A lone tryptophan, in a loop between a helix and a strand, is the most distinctive residue of this site on a bacterial YcfA family protein. The binder is a 122-residue nanobody.

Target sequence: MSKWTATKAKYVLAALLQIGWNIKRQSGSHRILSRSNWPDYVFAFHDNEEIGPRMLARIAKHTGLRPEDL

Starting nanobody: QVQLQESGGGLVQAGGSLRLSCAASGTILSINLVGWYRQAPGKERELVASINDKGDTYYADSVKGRFTISRDNAKNTVYLQMNSLKPEDTAVYYCAVIYRRGGRGGGVRLYWGQGTQVTVSS

A model of the two together, with the target as the first chain:
């Protein structure tokens, strides 16, 4: 039942770091994120890019992000 | 606004030690996660070590056993003790902090320091 609200990539990134992801490497707008017991995730969004609800749901599937983390 | 002041960088011979500091200033703030990152010439910026508000730490494999991150909550300061330094540790080291803004709709924010140069000569 969770509803995602469009959110700027920089805030999504900060939330991912808060829940336990780390920036393993960063080149420009491409960030490789790592977390223990999760496969690496490529977060390739510009900081001010808005990420819509469908993409947020896909990010959540791969990262464990929840709407309340935003 | 959160303001970050990094210090402790410099030139050191291989095998030597340095201690980096990252002090957050401004109003009273709760810092949820602090990370030290480094970027060598021609390389991507990479995470070196981090510590969260519960004291859990992370270290990159390249620095395990040599670097220690610690946090002084009373001084709102995070330290990176770097021992047994090698020439490949040469880089600009950046502090990054995450804190949750207060109030409705706050969420978490990420702030970067300006960096401090660490140079390890052979």

Every structure and binding effect here is computed rather than measured. Numbering runs sequentially along each chain, without an antibody scheme. Each trial edits the baseline, meaning the best nanobody so far.

## Trial 1: Positions 58 and 100

Y58H+R100A scores far above the start, which has no reliable docking model, and becomes the baseline. In CDR2, His58 lies against the target's Asn22, Ser34 and Arg35 and hydrogen-bonds to Ser34 and Ser36. In CDR3, Ala100 rests on target Ala14 and Leu17, its backbone hydrogen-bonded to Gln18. An imidazole plausibly suits the serines and a methyl the nonpolar helix face, but neither edit can claim the gain alone.

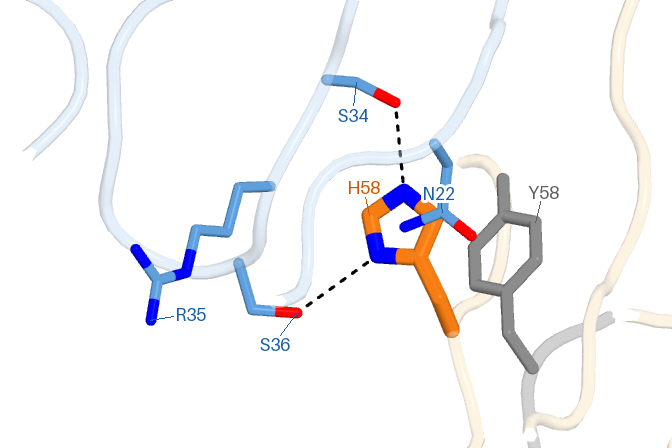
Y58H is shown with the old side chain gray, the new one orange, and target Asn22, Ser34, Arg35 and Ser36 blue. Throughout, dashed lines are the polar contacts of just the one model drawn; the text goes by what most predictions agree on, which may be fewer bonds.

## Trial 2: Position 105

G105L, in CDR3, is disfavored by the calculation and dropped. Leucine only grazes target Tyr11, as glycine does, so the cost may lie in lost backbone freedom.

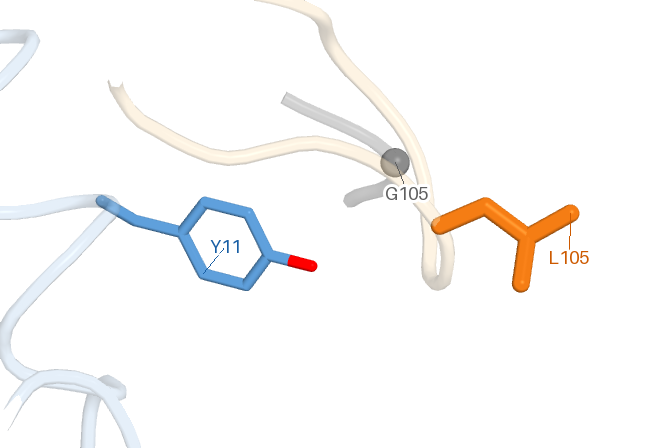
G105L is shown beside target Tyr11.

## Trial 3: Positions 106 and 110

With G106I+L110M, predicted affinity is higher, and both CDR3 edits are kept. Gly106 brushes target Lys10 and Tyr11, while isoleucine brushes only Lys10. The flexible Met110 retains leucine's faint contact with target Gln26 and adds one with Ile23. Such light contacts do not explain the gain.

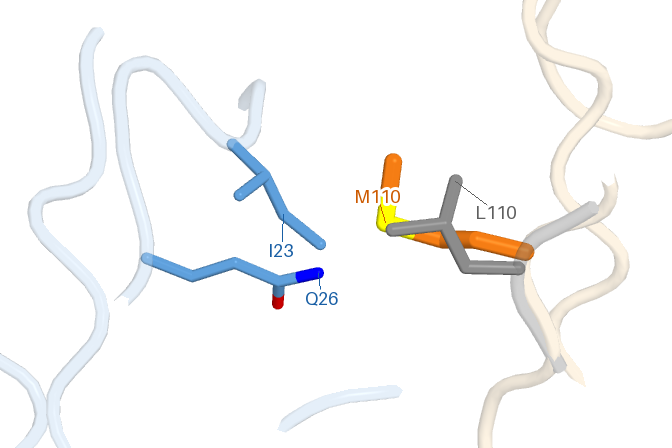
L110M is shown with target Ile23 and Gln26.

## Trial 4: Position 104

R104V scores about level with the baseline and is not adopted. Either side chain at this CDR3 position just skims target Tyr11, suggesting that the positive charge contributes little.

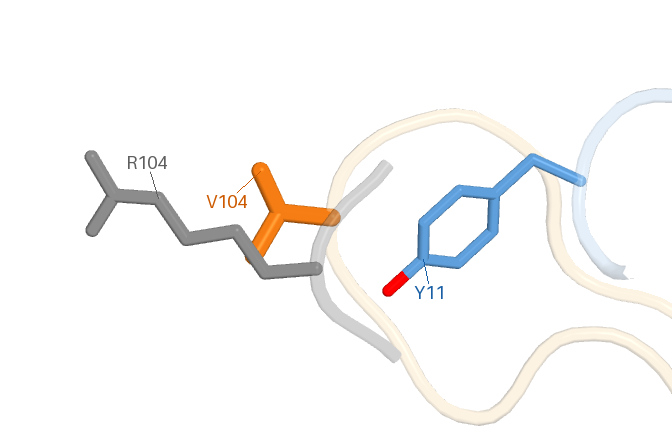
R104V appears next to target Tyr11.

## Trial 5: Positions 58 and 103

H58T+G103Y scores far below the baseline and is discarded. Thr58 hydrogen-bonds to target Asn22 but loses histidine's contacts with Ser34, Arg35 and Ser36, and the binder's Leu33 leaves Asn22. In CDR3, Tyr103 hardly meets target Tyr11, much like glycine. Threonine's shorter reach is a likely cause, although replacing the glycine could also matter.

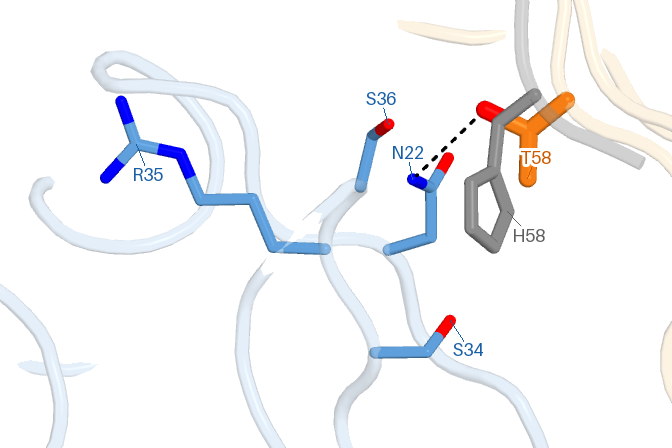
H58T is shown with target Asn22, Ser34, Arg35 and Ser36.

## Trial 6: Positions 33 and 105

The calculation strongly disfavors L33Y+G105N, so the baseline stands. There, Leu33 of CDR1 leans on target Asn22, and the Gly105 backbone now hydrogen-bonds to target Tyr11. The variant cannot be placed reliably. A bulky ring may crowd the interface, or asparagine may reshape CDR3.

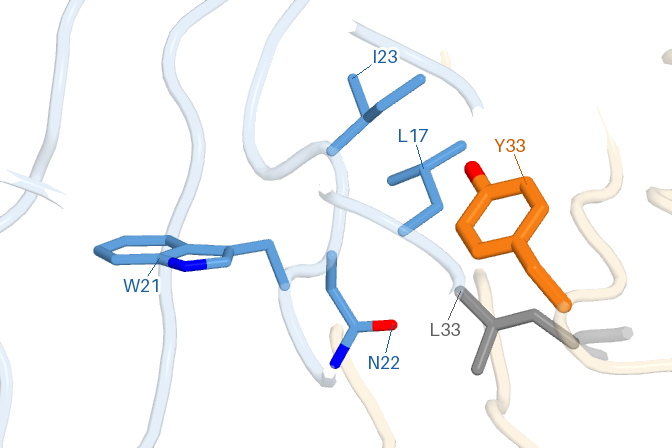
L33Y is shown among target Leu17, Trp21, Asn22 and Ile23.

## Trial 7: Positions 50 and 108

Predicted affinity is far lower for S50P+V108L, which is set aside. In the baseline, Ser50 of CDR2 hydrogen-bonds to target Asn22, and Val108 of CDR3 nestles against target Leu13, Ala14 and Leu17. The variant has no dependable bound model. Proline removes the hydroxyl and constrains the backbone, while leucine may overfill valine's space.

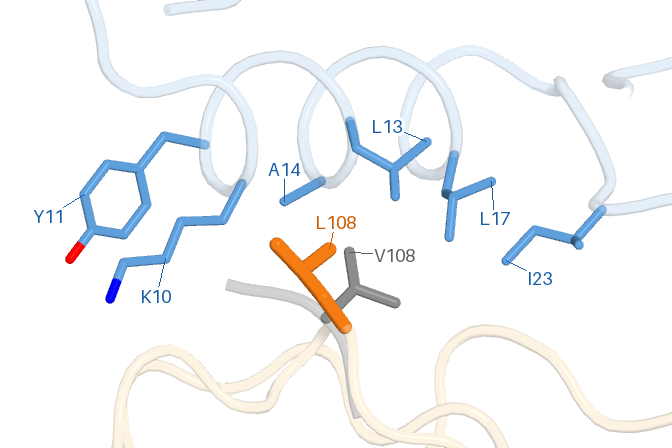
V108L is laid onto the baseline's pose near target Leu13, Ala14 and Leu17.

## Trial 8: Positions 58 and 108

H58T+V108P falls far below the baseline and is dropped. Its placement on the target is uncertain. Threonine probably forfeits histidine's bonds to the target serines again, and proline could distort the segment that meets the helix.

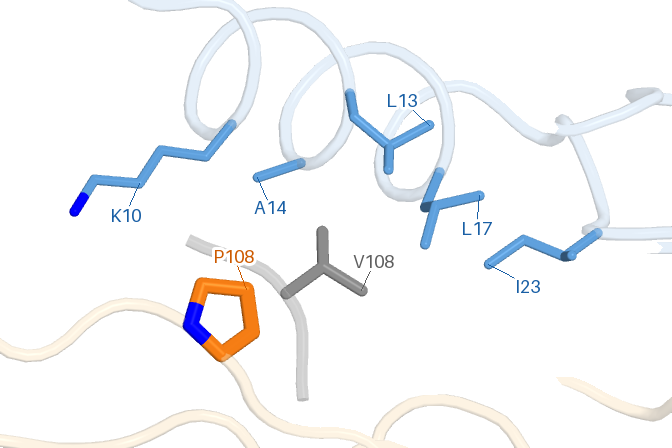
V108P is overlaid on the baseline's pose beside target Leu13, Ala14 and Leu17.

## Trial 9: Positions 105 and 110

G105N+M110L is heavily disfavored by the calculation, and neither edit is kept. The backbone hydrogen bond from position 105 to target Tyr11 fades to a glancing contact. Restoring Leu110 loses the light touch on target Ile23, and binder Leu33 slips off target Asn22. The result fits a need for glycine at 105, though the reversion may share the cost.

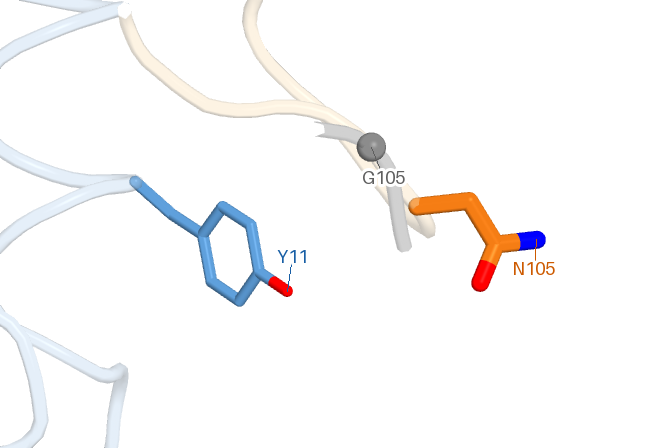
G105N is shown beside target Tyr11.

## Trial 10: Positions 100 and 104

A100N+R104F leaves predicted affinity about the same, and the baseline stays. Asn100 still sits on target Ala14 and adds a hydrogen bond to its backbone, but gives up Leu17 and Gln18. Phe104 makes no consistent contact, and binder Leu33 loses target Asn22. The new bond may offset these losses.

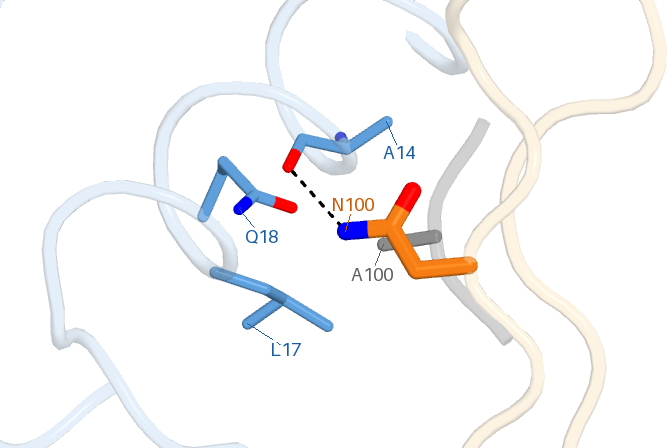
A100N is shown with target Ala14, Leu17 and Gln18.

## Trial 11: Position 33

L33I is favored by the calculation and joins the baseline. The side chain trades target Asn22 for Leu17, a more natural partner for a hydrocarbon. Lys54 in CDR2 also gains a hydrogen bond to the backbone of target Gln18. Moving the branch point seems to seat the nanobody better against the helix.

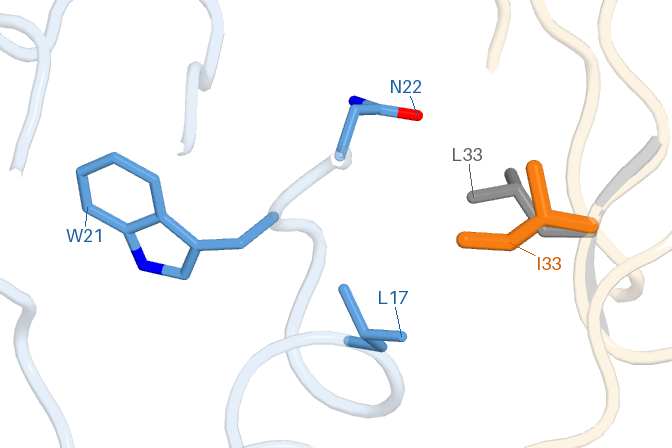
L33I is shown with target Leu17, Trp21 and Asn22.

## Trial 12: Positions 54 and 107

K54Q+G107D scores far below the baseline and is rejected. In CDR3, Gly107 only skirts target Lys10, Tyr11 and Ala14, whereas aspartate forms a salt bridge with Lys10. However, binder Gly103 and Gly105, both hydrogen-bonded to target Tyr11 in the baseline, lose those bonds, and Gln54 loses lysine's bond to target Gln18. The ion pair apparently cannot compensate.

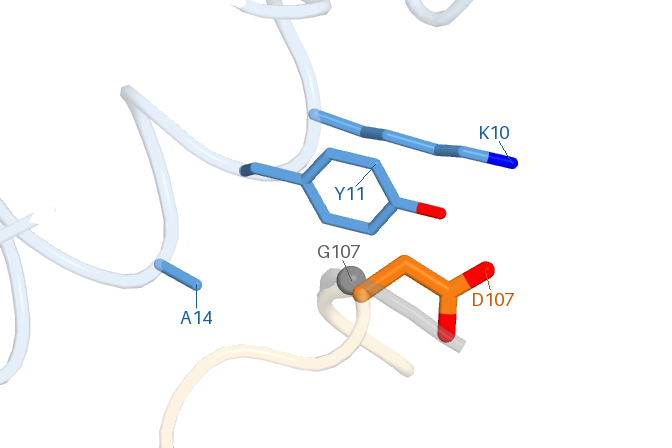
G107D is shown with target Lys10, Tyr11 and Ala14.

## Trial 13: Positions 58 and 103

For H58E+G103F, predicted affinity is much lower, leaving the baseline in place. No convincing complex emerges, even though glutamate might in principle pair with target Arg35. Losing the imidazole, disturbing the backbone bond from Gly103 to target Tyr11, or both could be responsible.

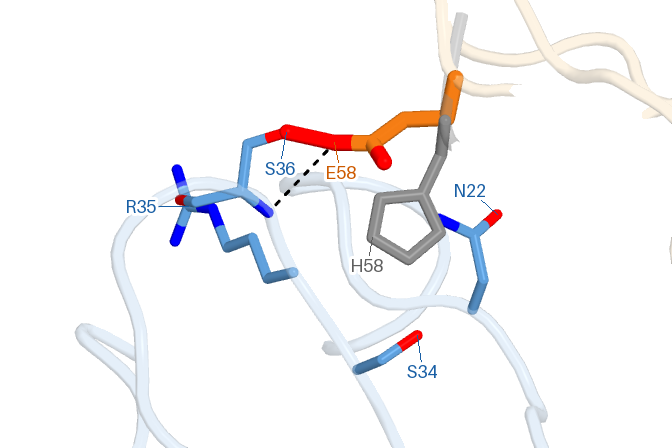
H58E appears with target Asn22, Ser34, Arg35 and Ser36.

## Trial 14: Positions 50 and 107

S50V+G107A is strongly disfavored by the calculation and goes no further. The model finds no trustworthy binding arrangement. Valine cannot replace serine's side-chain hydrogen bond to target Asn22, and even a methyl at 107 may unsettle CDR3.

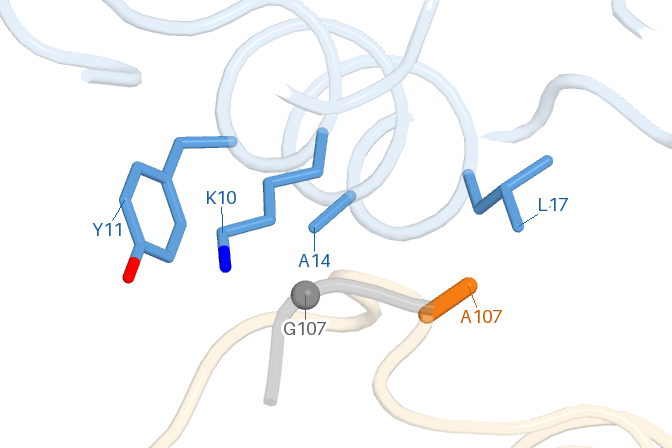
G107A is laid onto the baseline's pose with target Lys10, Tyr11, Ala14 and Leu17.

## Trial 15: Position 107

G107S alone scores far below the baseline, so glycine stays. Serine makes fuller contact with target Lys10 and Tyr11, yet binder Gly103 and Gly105 lose their backbone bonds to Tyr11. This echoes the aspartate variant without a second edit to cloud it. Gly107 probably permits the loop shape those bonds require.

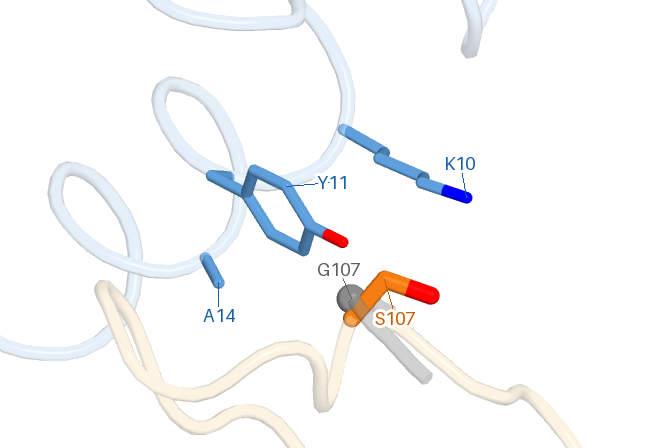
G107S is shown with target Lys10, Tyr11 and Ala14.

## Trial 16: Positions 50 and 106

S50Y+I106V has far lower predicted affinity and is discarded. Tyr50 presses against target Asn22 without serine's hydrogen bond. Elsewhere, binder Glu46, Lys54 and His58 lose their respective contacts with target Arg25, Gln18 and Asn22. Val106 remains peripheral, so the large ring displacing the interface is the likelier explanation.

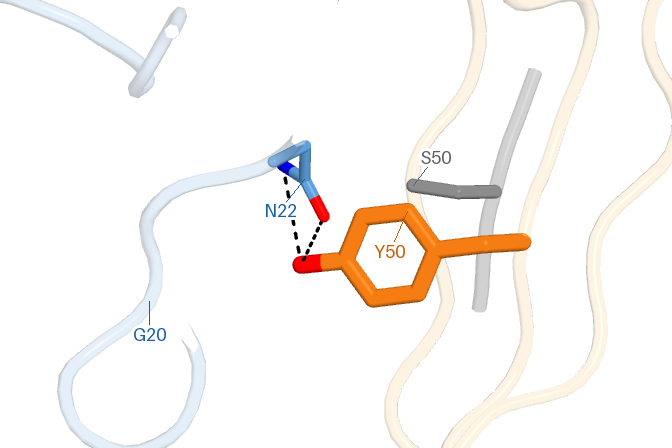
S50Y is shown with target Gly20 and Asn22.

## Trial 17: Position 106

The calculation is essentially indifferent to I106W, and isoleucine is retained. Both residues merely brush target Lys10, so the indole seems to find little to cover. Binder Ala100 loses its contact with target Leu17 at no evident cost.

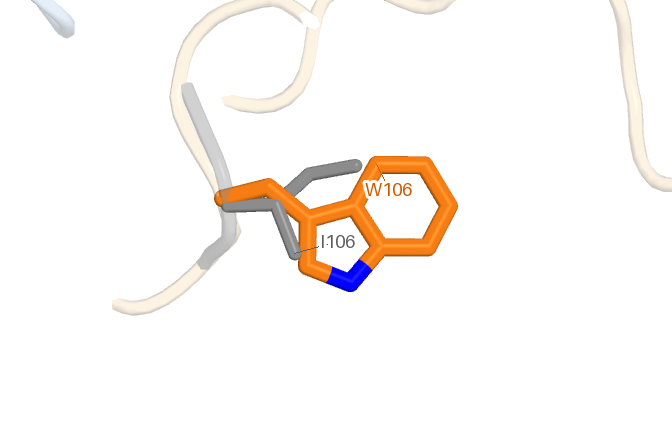
I106W is shown with no target residue close enough to draw.

## Trial 18: Positions 100 and 106

A100Y+I106W scores about even with the baseline and is not carried forward. Tyr100 lies across target Ala14, Leu17 and Gln18 but lacks alanine's backbone bond to Gln18, while Trp106 again scarcely reaches target Lys10. Broader packing may balance the missing bond.

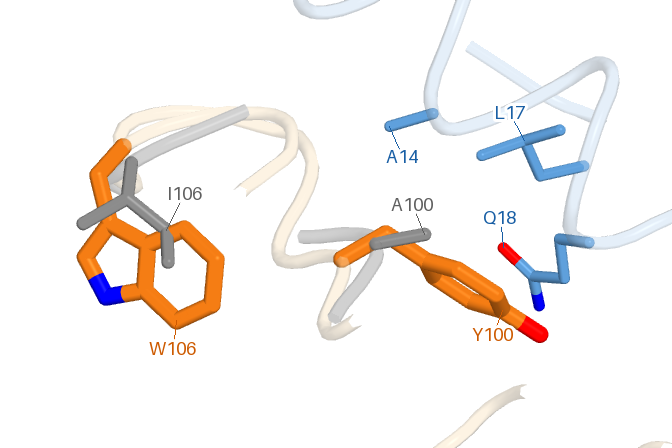
A100Y+I106W is shown with target Ala14, Leu17 and Gln18.

## The resulting nanobody

The best design comes from trial 11 and carries L33I+Y58H+R100A+G106I+L110M. It scores far above the start, with a confidently predicted interface.

Final sequence: QVQLQESGGGLVQAGGSLRLSCAASGTILSINIVGWYRQAPGKERELVASINDKGDTHYADSVKGRFTISRDNAKNTVYLQMNSLKPEDTAVYYCAVIYARGGRGIGVRMYWGQGTQVTVSS

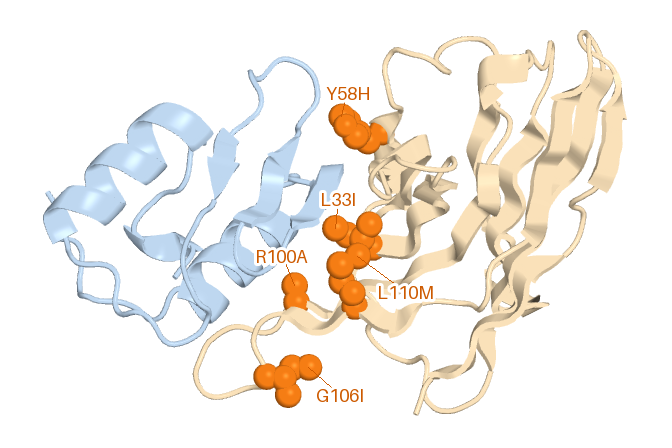
The final complex shows the target in pale blue, the binder in pale orange, and side chains changed from the start as orange spheres.

## What this target wants

Along the target's helix, the predictions favor compact hydrophobic side chains: binder Ile33 against Leu17, and Val108 against Leu13, Ala14 and Leu17. Binder Lys54 and Ala100 add hydrogen bonds to target Gln18. Glycine is favored at binder positions 105 and 107, and perhaps 103, apparently so that the CDR3 backbone can bond to target Tyr11.

Along the strands, they favor a small hydroxyl at binder position 50 for target Asn22, and histidine at 58 for target Ser34 and Ser36. Like the preference for Val108, these rest on paired edits. The unedited framework also takes part: its Tyr37 and Leu47 hydrogen-bond to the backbone of target Ile23 and Lys24, respectively, and its Glu44 and Glu46 form salt bridges with target Arg25.

Binder positions 100, 104 and 106 tolerate some variety. The predictions argue against bulk at 50, replacing His58 or Val108, and adding side-chain contacts at the expense of the glycine-rich loop's backbone hydrogen bonds.